Target: group II intron maturase-specific domain-containing protein from *Streptomyces*

Target sequence: MVHLDEGFDFLGFNIRKYSGKTLIKPSKEAVKRITETVREMTRSLCQAPTTEVIRHLNPAIKGWSTYYRGAVSSEIFASLDHYMWKRMWRWAVRRHPRKSKQWILDKYWGKYLYPARKDSWVFGDKETGKYLCKFAWTRITRHIPVKGTVVQG

Starting binder sequence: MKLTDEQIIEIVKYLASQLPDNADELDFYQAAVKYLEENGLEENRQAVFDKIDEYEDKSENFVAYIKSQ

Computed backbone of the complex, before any changes:
């Protein structure tokens, strides 16, 4: 028997008791695995077209965020979106080390879901309109849904 | 001229020493490109960028981290 006050990992989740509450969140190992996956994908795709980078990353983002949407994941989703921004920033600047910061931001970040989602900082390809999903766009369902919990987006 | 891994590390440490502790990724990569061009070492750009990326993975404050090594 494992004491919940000490926490334990099971199936990629961390289960632990905090101040009398049981919290289930993504495990540290699970977070490490997705960050390593993203790191390797962006490095291997350093010279690939923007659309290919998006095509490879979106399934990983959607798959991970969907798997963890039932846990206490909002801080981790936000942290992963920050990590994604840093990975894509590094990807972009490595391709354009002689361009200004504003030029690079204007080339790769913009509004792709406006007005449905008022987010001006979405990584994407302006020529094709394809864009990178964010982890935080997956709605978290920490209550027991009766039927048809719908993710906005 | 292709550099060894140890030479790449020395360049990265040197570049970090010339940057403020709060320099961002673009500042670092721009400094690297300038250094490599000034020294005729442009073919090493990808290897230097890869090494910088390793340090960026280790610390949010990666320039200060490198300086402490």
């Amino acid at each position: 028997m494992v004491h919940l006050d000490e926490g334990f990992d099971f199936l990629g989740f961390n289960i632990r008791k905090y101040s009398g509450k049981t919290l289930i969140k993504p495990s540290k190992e699970a977070v490490k695995r997705i960050t390593e996956t993203v790191r390797e994908m962006t490095r291997s795709l350093c010279q690939a077209p923007t659309t290919e980078v998006i095509r490879h990353l979106n399934p990983a983002i959607k798959g991970w965020s969907t798997y963890y949407r039932g846990a206490v994941s909002s801080e981790i989703f936000a942290s992963l979106d920050h990590y994604m921004w840093k990975r894509m920033w590094r990807w972009a600047v490595r391709r354009h080390p002689r361009k200004s910061k504003q030029w690079i931001l204007d080339k790769y970040w913009g509004k792709y879901l406006y007005p449905a989602r008022k987010d001006s900082w979405v990584f994407g390809d302006k020529e094709t309109g394809k864009y990178l999903c964010k982890f935080a766009w997956t709605r978290i369902t920490r209550h027991i849904p009766v039927k048809g919990t719908v993710v906005q987006g | 001229m292709k550099l060894t891994d140890e030479q790449i590390i020395e360049i990265v440490k040197y570049l970090a020493s010339q940057l403020p502790d709060n320099a961002d990724e673009l500042d670092f990569y721009q400094a690297a490109v300038k250094y490599l061009e000034e020294n005729g070492l442009e073919e090493n750009r990808q290897a230097v960028f890869d090494k910088i990326d390793e340090y960026e993975d280790k610390s949010e404050n990666f320039v200060a981290y490198i300086k402490s090594q």

All structures and outcomes here are predictions from a structural model, plausible but never measured.

## Trial 1

Should the binder be expected to bind worse with E to A at position 25, Q to E at 46 and E to D at 56?

Result: No, it should bind better, and becomes the template. Q46 only grazed the target, whereas E46 forms a salt bridge with target R94, a plausible source of the gain. The shorter D56 keeps its bridge to target R90, and A25 remains peripheral.

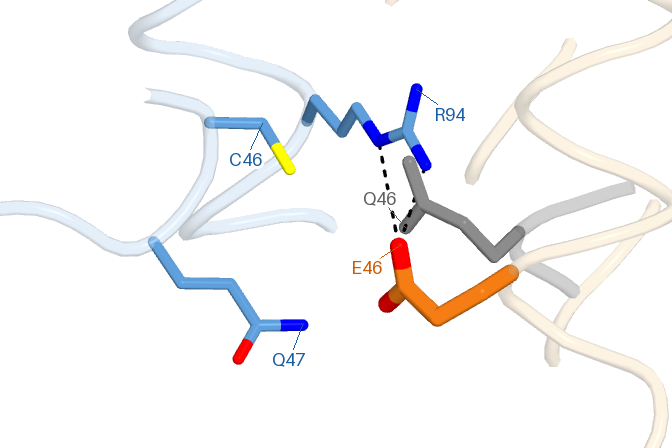
Q to E at 46 near target C46, Q47 and R94, with the old side chain gray, the new orange and target residues blue. Dashes in these pictures mark polar contacts in a single prediction; a bond that most other predictions lack is treated as absent in the text.

## Trial 2

What do Q to F at position 30 and F to L at 49 do to predicted affinity?

Result: They reduce it. In helix 2, Q30 hydrogen-bonded to the target backbone at P97 and K99. F30 cannot, and lies against target W89, V93 and I104 in a shifted pose. L49 moves from target R94 to R90. The new packing apparently fails to repay the losses.

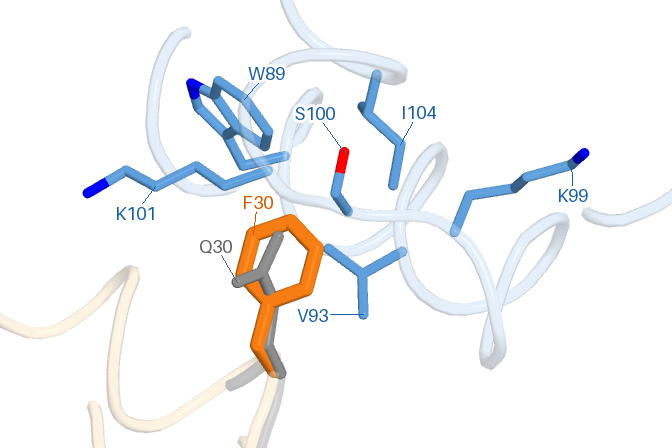
Q to F at 30 near target W89, V93, K101 and I104, with the old binder overlaid on the new pose.

## Trial 3

Could F to Q at position 28, V to Y at 33 and A to K at 64 loosen the modelled grip?

Result: No, the predicted grip tightens, and this becomes the template. F28 had no stable contact, but polar Q28 hydrogen-bonds to target R90. The larger Y33 reaches target R98 as well as P97. Either could help, while K64 stays clear of the interface.

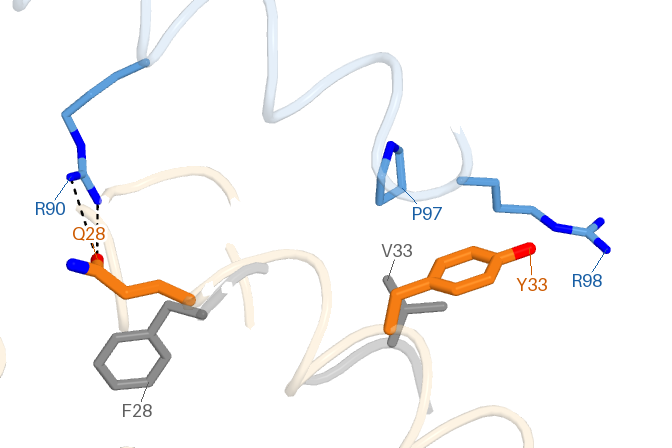
V to Y at 33 and F to Q at 28, with target R90, P97 and R98.

## Trial 4

Should I to Y at position 52 with D to P at 53 bind worse than the template?

Result: Yes, far worse in the model, which finds no reliable binding arrangement. I52 was marginal, but D53 formed salt bridges with target R43 and R94. Proline removes that charge and probably disturbs helix 3.

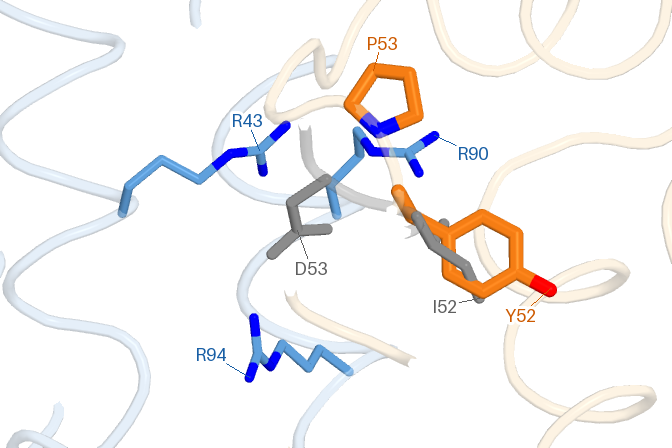
D to P at 53 and I to Y at 52, overlaid on the earlier pose near target R43, R90 and R94.

## Trial 5

How does predicted affinity respond to D to W at position 24, F to E at 49 and D to H at 53?

Result: It falls sharply, and the binder cannot be placed with confidence. D24 lightly brushed target W89 and K101, and F49 rested on R94 and P97. Losing D53's charge is again a suspect, though the changes cannot be separated.

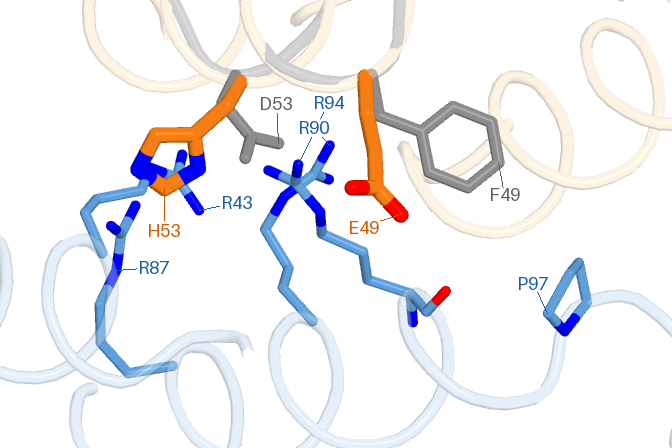
D to H at 53 and F to E at 49, overlaid on the earlier pose near target R43, R90, R94 and P97.

## Trial 6

Could D to E at both positions 5 and 27 cost the binder some grip?

Result: No, the predicted grip tightens greatly, giving a new template. Neither position, in helices 1 and 2, has a stable target contact before or after, although binder D24 now packs against target W89. Glutamate generally suits helices better than aspartate, but the contacts do not explain so large a gain.

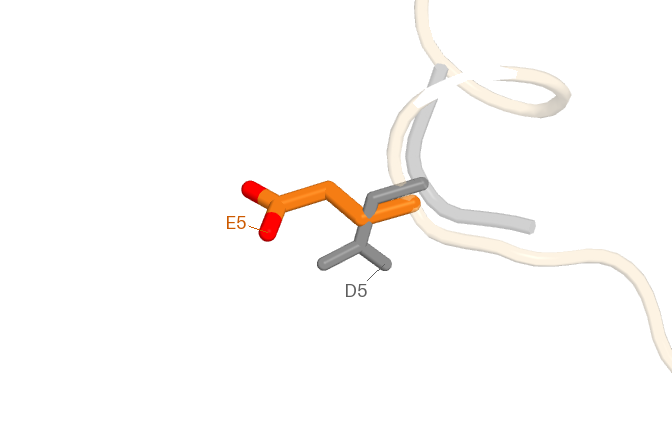
D to E at 5, with no target residue close enough to draw.

## Trial 7

Is a variant with D to M at position 24 and Y to W at 33 expected to bind worse?

Result: Yes, it should bind far worse. Loop residue D24 hydrogen-bonded to target W89 and packed against it, whereas M24 makes no lasting contact. W33 still covers target P97 and R98 but loses tyrosine's hydrogen bond to R98. Binder L26 also leaves target I104. The lost polar contacts may matter more than the added bulk.

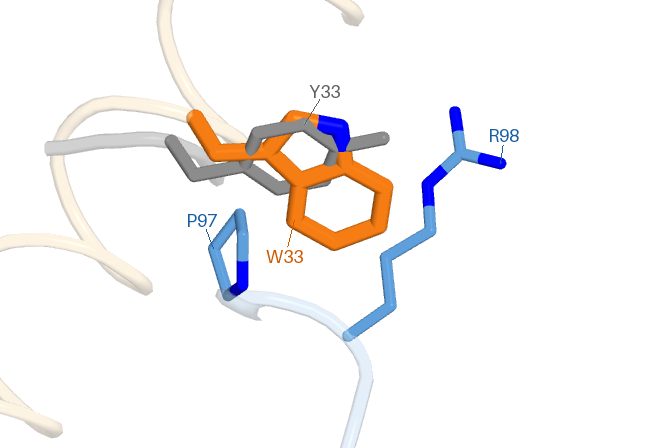
Y to W at 33 beside target P97 and R98.

## Trial 8

What happens to predicted affinity with Y to D at position 29, E to D at 37 and F to E at 49?

Result: It rises, and the variant becomes the template. Y29 lay against target R90, V93 and R94, hydrogen-bonding to R90; D29 forms salt bridges with both arginines. E49 gives up phenylalanine's contact with target P97, stays against R94 and pairs with R43. Position 37 has no stable contact either way.

The pose shifts, and binder Y33 loses its hydrogen bond to target R98. Acids appear to suit this arginine-rich face better than aromatic rings do. E49 also featured in trial 5, so it is not inherently harmful.

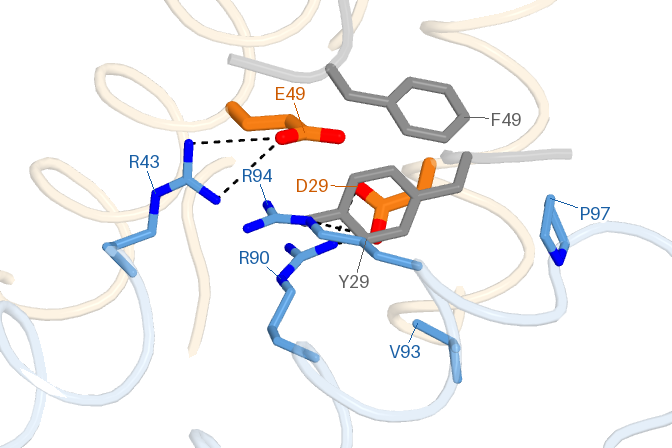
Y to D at 29 and F to E at 49, with target R43, R90, V93, R94 and P97.

## Trial 9

Might A to Q at position 25, L to R at 26 and F to W at 62 weaken the binder's hold?

Result: Yes, the predicted hold loosens greatly, leaving no dependable pose. A25 sat against target R90, while F62 only skimmed it. L26 nestled among target V93, P97, K101 and I104, a largely hydrophobic patch with positive surroundings that probably suits arginine poorly.

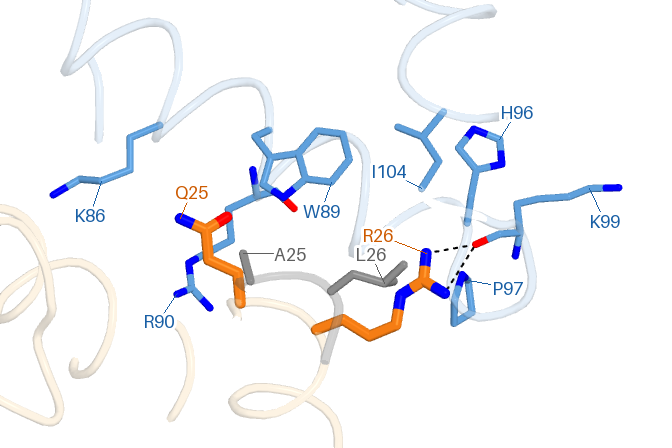
L to R at 26 and A to Q at 25, near target W89, R90, P97 and I104.

## Trial 10

Should D to K at position 53, D to R at 56 and E to N at 60 make binding worse?

Result: Yes, predicted binding is far worse, with no convincing complex. D53 paired with target R43, R87 and R94, D56 paired with R90, and E60 hydrogen-bonded to H82 and K86. Putting positive charges opposite those arginines likely turns attraction into repulsion.

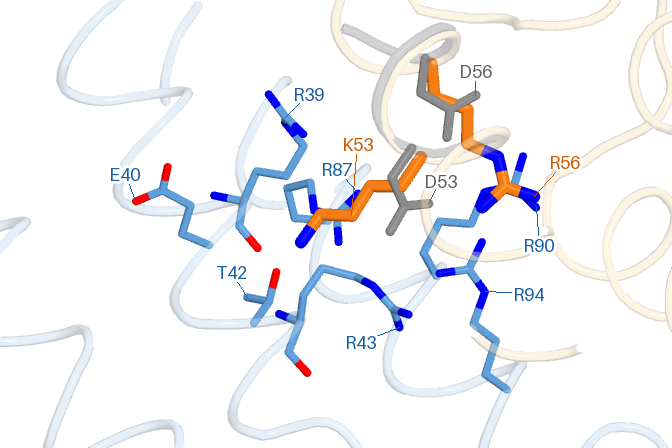
D to K at 53 and D to R at 56, overlaid on the earlier pose near target R43, R87, R90 and R94.

## Trial 11

What do I to Y at position 52 and D to Q at 53 do to computed affinity?

Result: They reduce it greatly. Y52 packs against target R90, which I52 only grazed. Q53 lies against target R39, R87 and R94 but forms none of aspartate's salt bridges. This suggests that position 53 needs charge as well as polarity, although Y52 may share the blame.

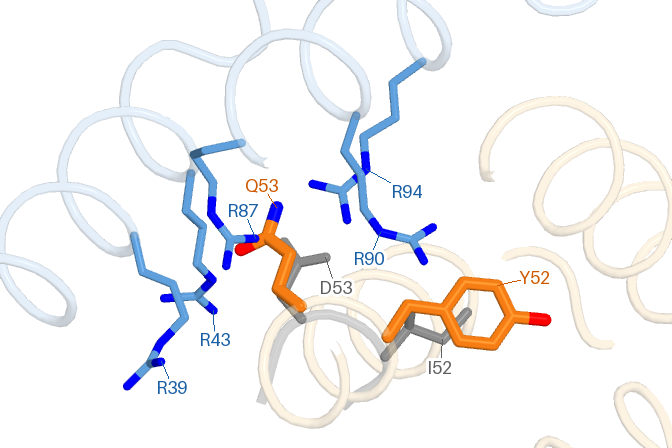
D to Q at 53 and I to Y at 52, with target R39, R43, R87, R90 and R94.

## Trial 12

Could D to M at position 24, Q to A at 28 and D to Y at 29 cost some grip?

Result: Yes, the modelled grip is far looser and the placement uncertain. The changes remove the side chains that hydrogen-bonded to target W89 and R90 and bridged R90 and R94. An earlier template carried Y29, so that residue alone is unlikely to explain the collapse.

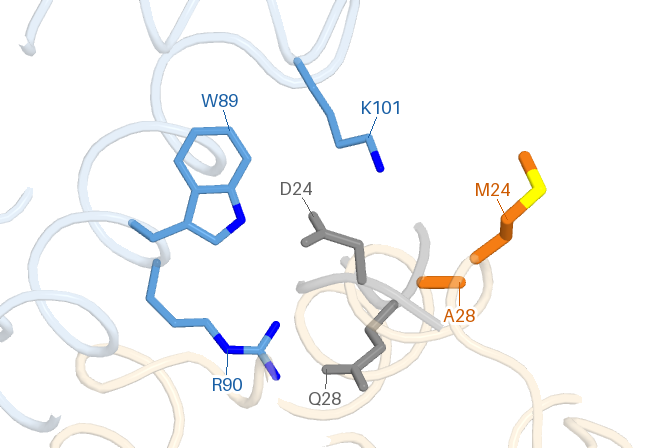
D to M at 24 and Q to A at 28, overlaid on the earlier pose near target W89, R90 and K101.

## Trial 13

Would Q to L at position 28 with D to G at 57 be expected to trail the template?

Result: Yes, it should bind far worse. Q28 hydrogen-bonded to target R90, while D57 paired with R39 and hydrogen-bonded to Y83. Neither replacement keeps a stable contact, and the pose shifts. Glycine may also loosen helix 3.

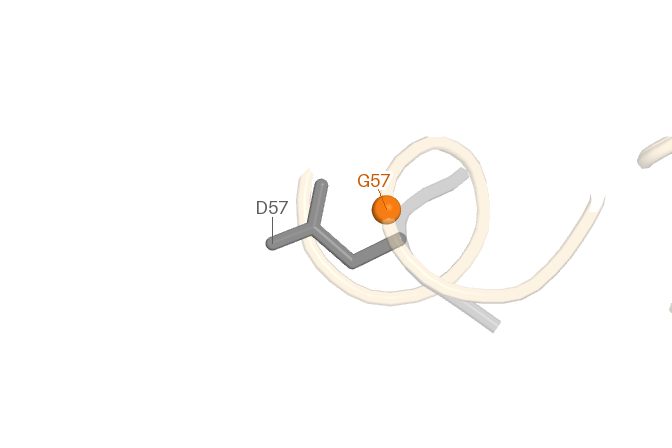
D to G at 57, with the old binder overlaid on the new pose and no target residue close enough to draw.

## Trial 14

How do D to E at position 24, D to P at 56 and F to L at 62 affect predicted affinity?

Result: They lower it steeply, and no trustworthy pose emerges. Proline removes D56's salt bridge to target R90 and may distort helix 3. E24 keeps its charge, but its extra length could spoil the fit against target W89. F62 had little contact to lose.

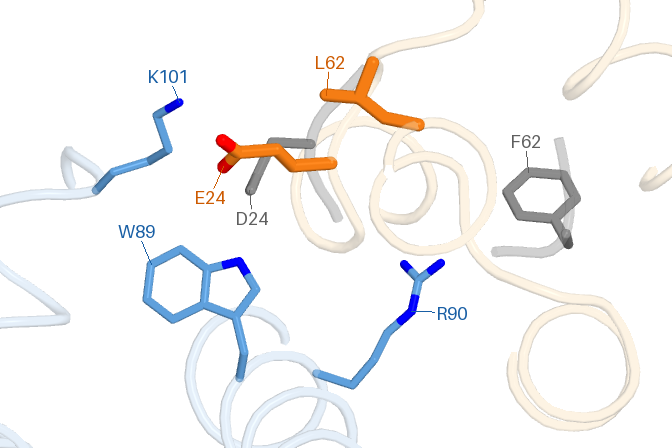
D to E at 24 and F to L at 62, overlaid on the earlier pose near target W89, R90 and K101.

## Trial 15

Might D to E at position 29, D to F at 57 and E to Y at 60 loosen the grip?

Result: Yes, the predicted grip weakens greatly, and the model cannot settle on a placement. E29 preserves the charge facing target R90 and R94. The likelier trouble is the aromatic rings, which replace acids that engaged target R39, Y83, H82 and K86.

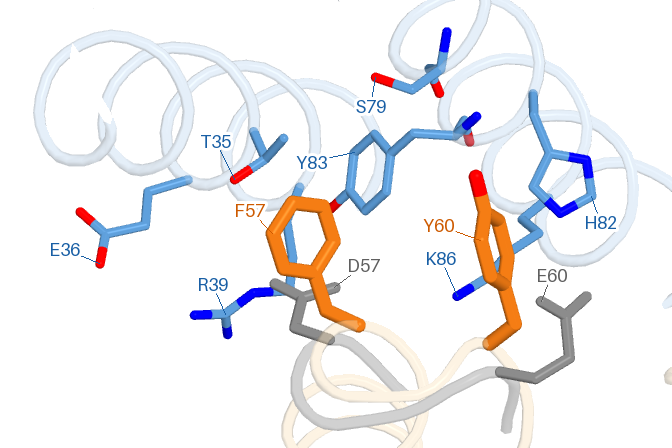
D to F at 57 and E to Y at 60, overlaid on the earlier pose near target R39, H82, Y83 and K86.

## Trial 16

Should a variant with Q to A at position 28, D to K at 53 and E to Y at 54 bind worse?

Result: Yes, far worse by prediction, without a credible pose. A28 cannot make glutamine's hydrogen bond to target R90, and K53 brings positive charge to where aspartate paired with R43, R87 and R94. E54 had only fleeting contact with target R39.

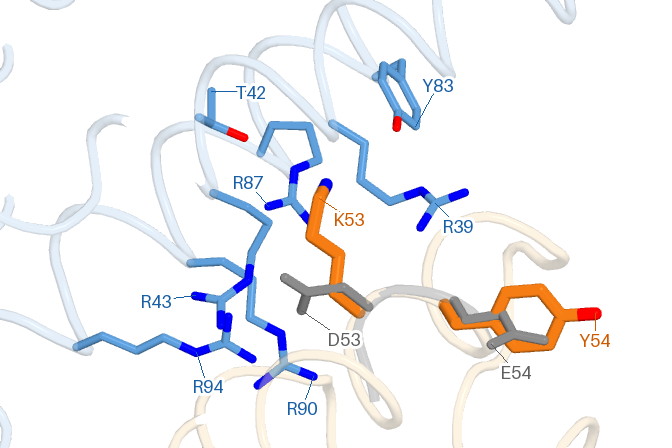
D to K at 53 and E to Y at 54, overlaid on the earlier pose near target R39, R43, R87 and R94.

## Trial 17

What is the predicted effect on affinity of D to Q at position 56 and E to S at 60?

Result: It drops heavily, and the binding arrangement becomes unclear. D56 bridged to target R90, and E60, in the loop after helix 3, hydrogen-bonded to H82. Both replacements are polar but neutral, again suggesting that negative charge matters.

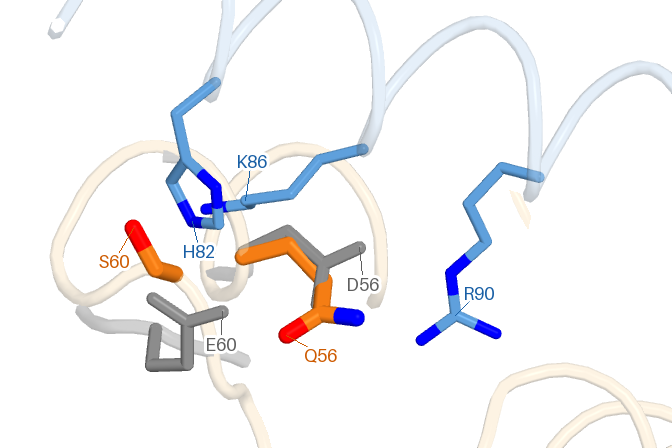
D to Q at 56 and E to S at 60, overlaid on the earlier pose near target H82, K86 and R90.

## Trial 18

Could D to Y at position 29 and E to F at 49 cost the binder grip?

Result: Yes, the predicted grip loosens, so the template stands. In a shifted pose, the rings regain their packing against target V93 and P97, but the salt bridges from these positions to R43, R90 and R94 disappear. Because binder D37 remains, this partial reversal of trial 8 supports D29 and E49 as a pair, without separating them.

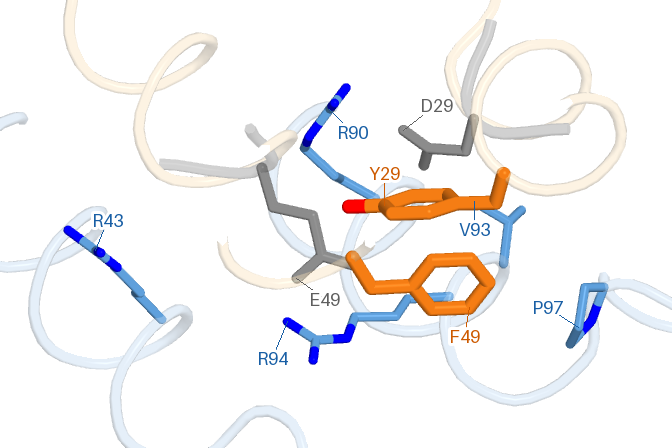
D to Y at 29 and E to F at 49, with target R43, R90, V93, R94 and P97.

## What this target wants

The best design comes from trial 8, retains the changes from trials 1, 3 and 6, and is predicted to bind far better than the start.

Final sequence: MKLTEEQIIEIVKYLASQLPDNADALEQDQAAYKYLDENGLEENREAVEDKIDEYDDKSENFVKYIKSQ

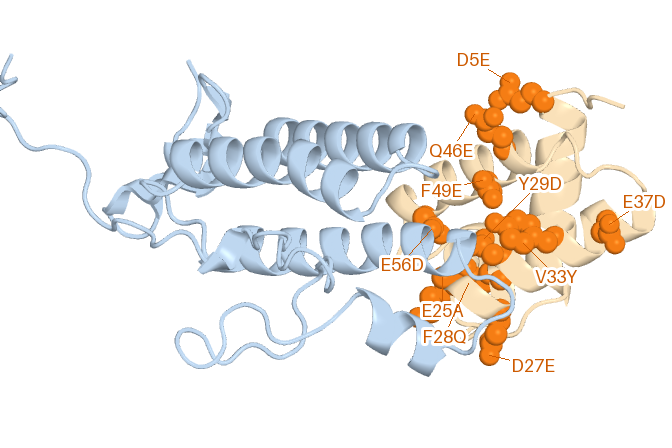
The final complex, with the target pale blue, the binder pale orange and side chains that differ from the start as orange spheres.

The predictions favor an acidic binder face opposite target R39, R43, R87, R90 and R94. Binder D53 is central, with salt bridges also coming from D29, E49, D50, D56 and D57. At the edges they favor hydrogen-bonding side chains: binder D24 for target W89, Q28 for R90, Q30 for the backbone of P97, and E60 for H82.

Packing is favored more locally, with hydrophobic binder L26 against target V93, P97 and I104, and binder Y33 on P97. Since changes came in groups, these individual roles remain inferences. The predictions argue against positive charges at binder positions 26, 53 and 56, against proline or glycine in helix 3, and against trading the interface acids for neutral or aromatic side chains, even when that adds packing.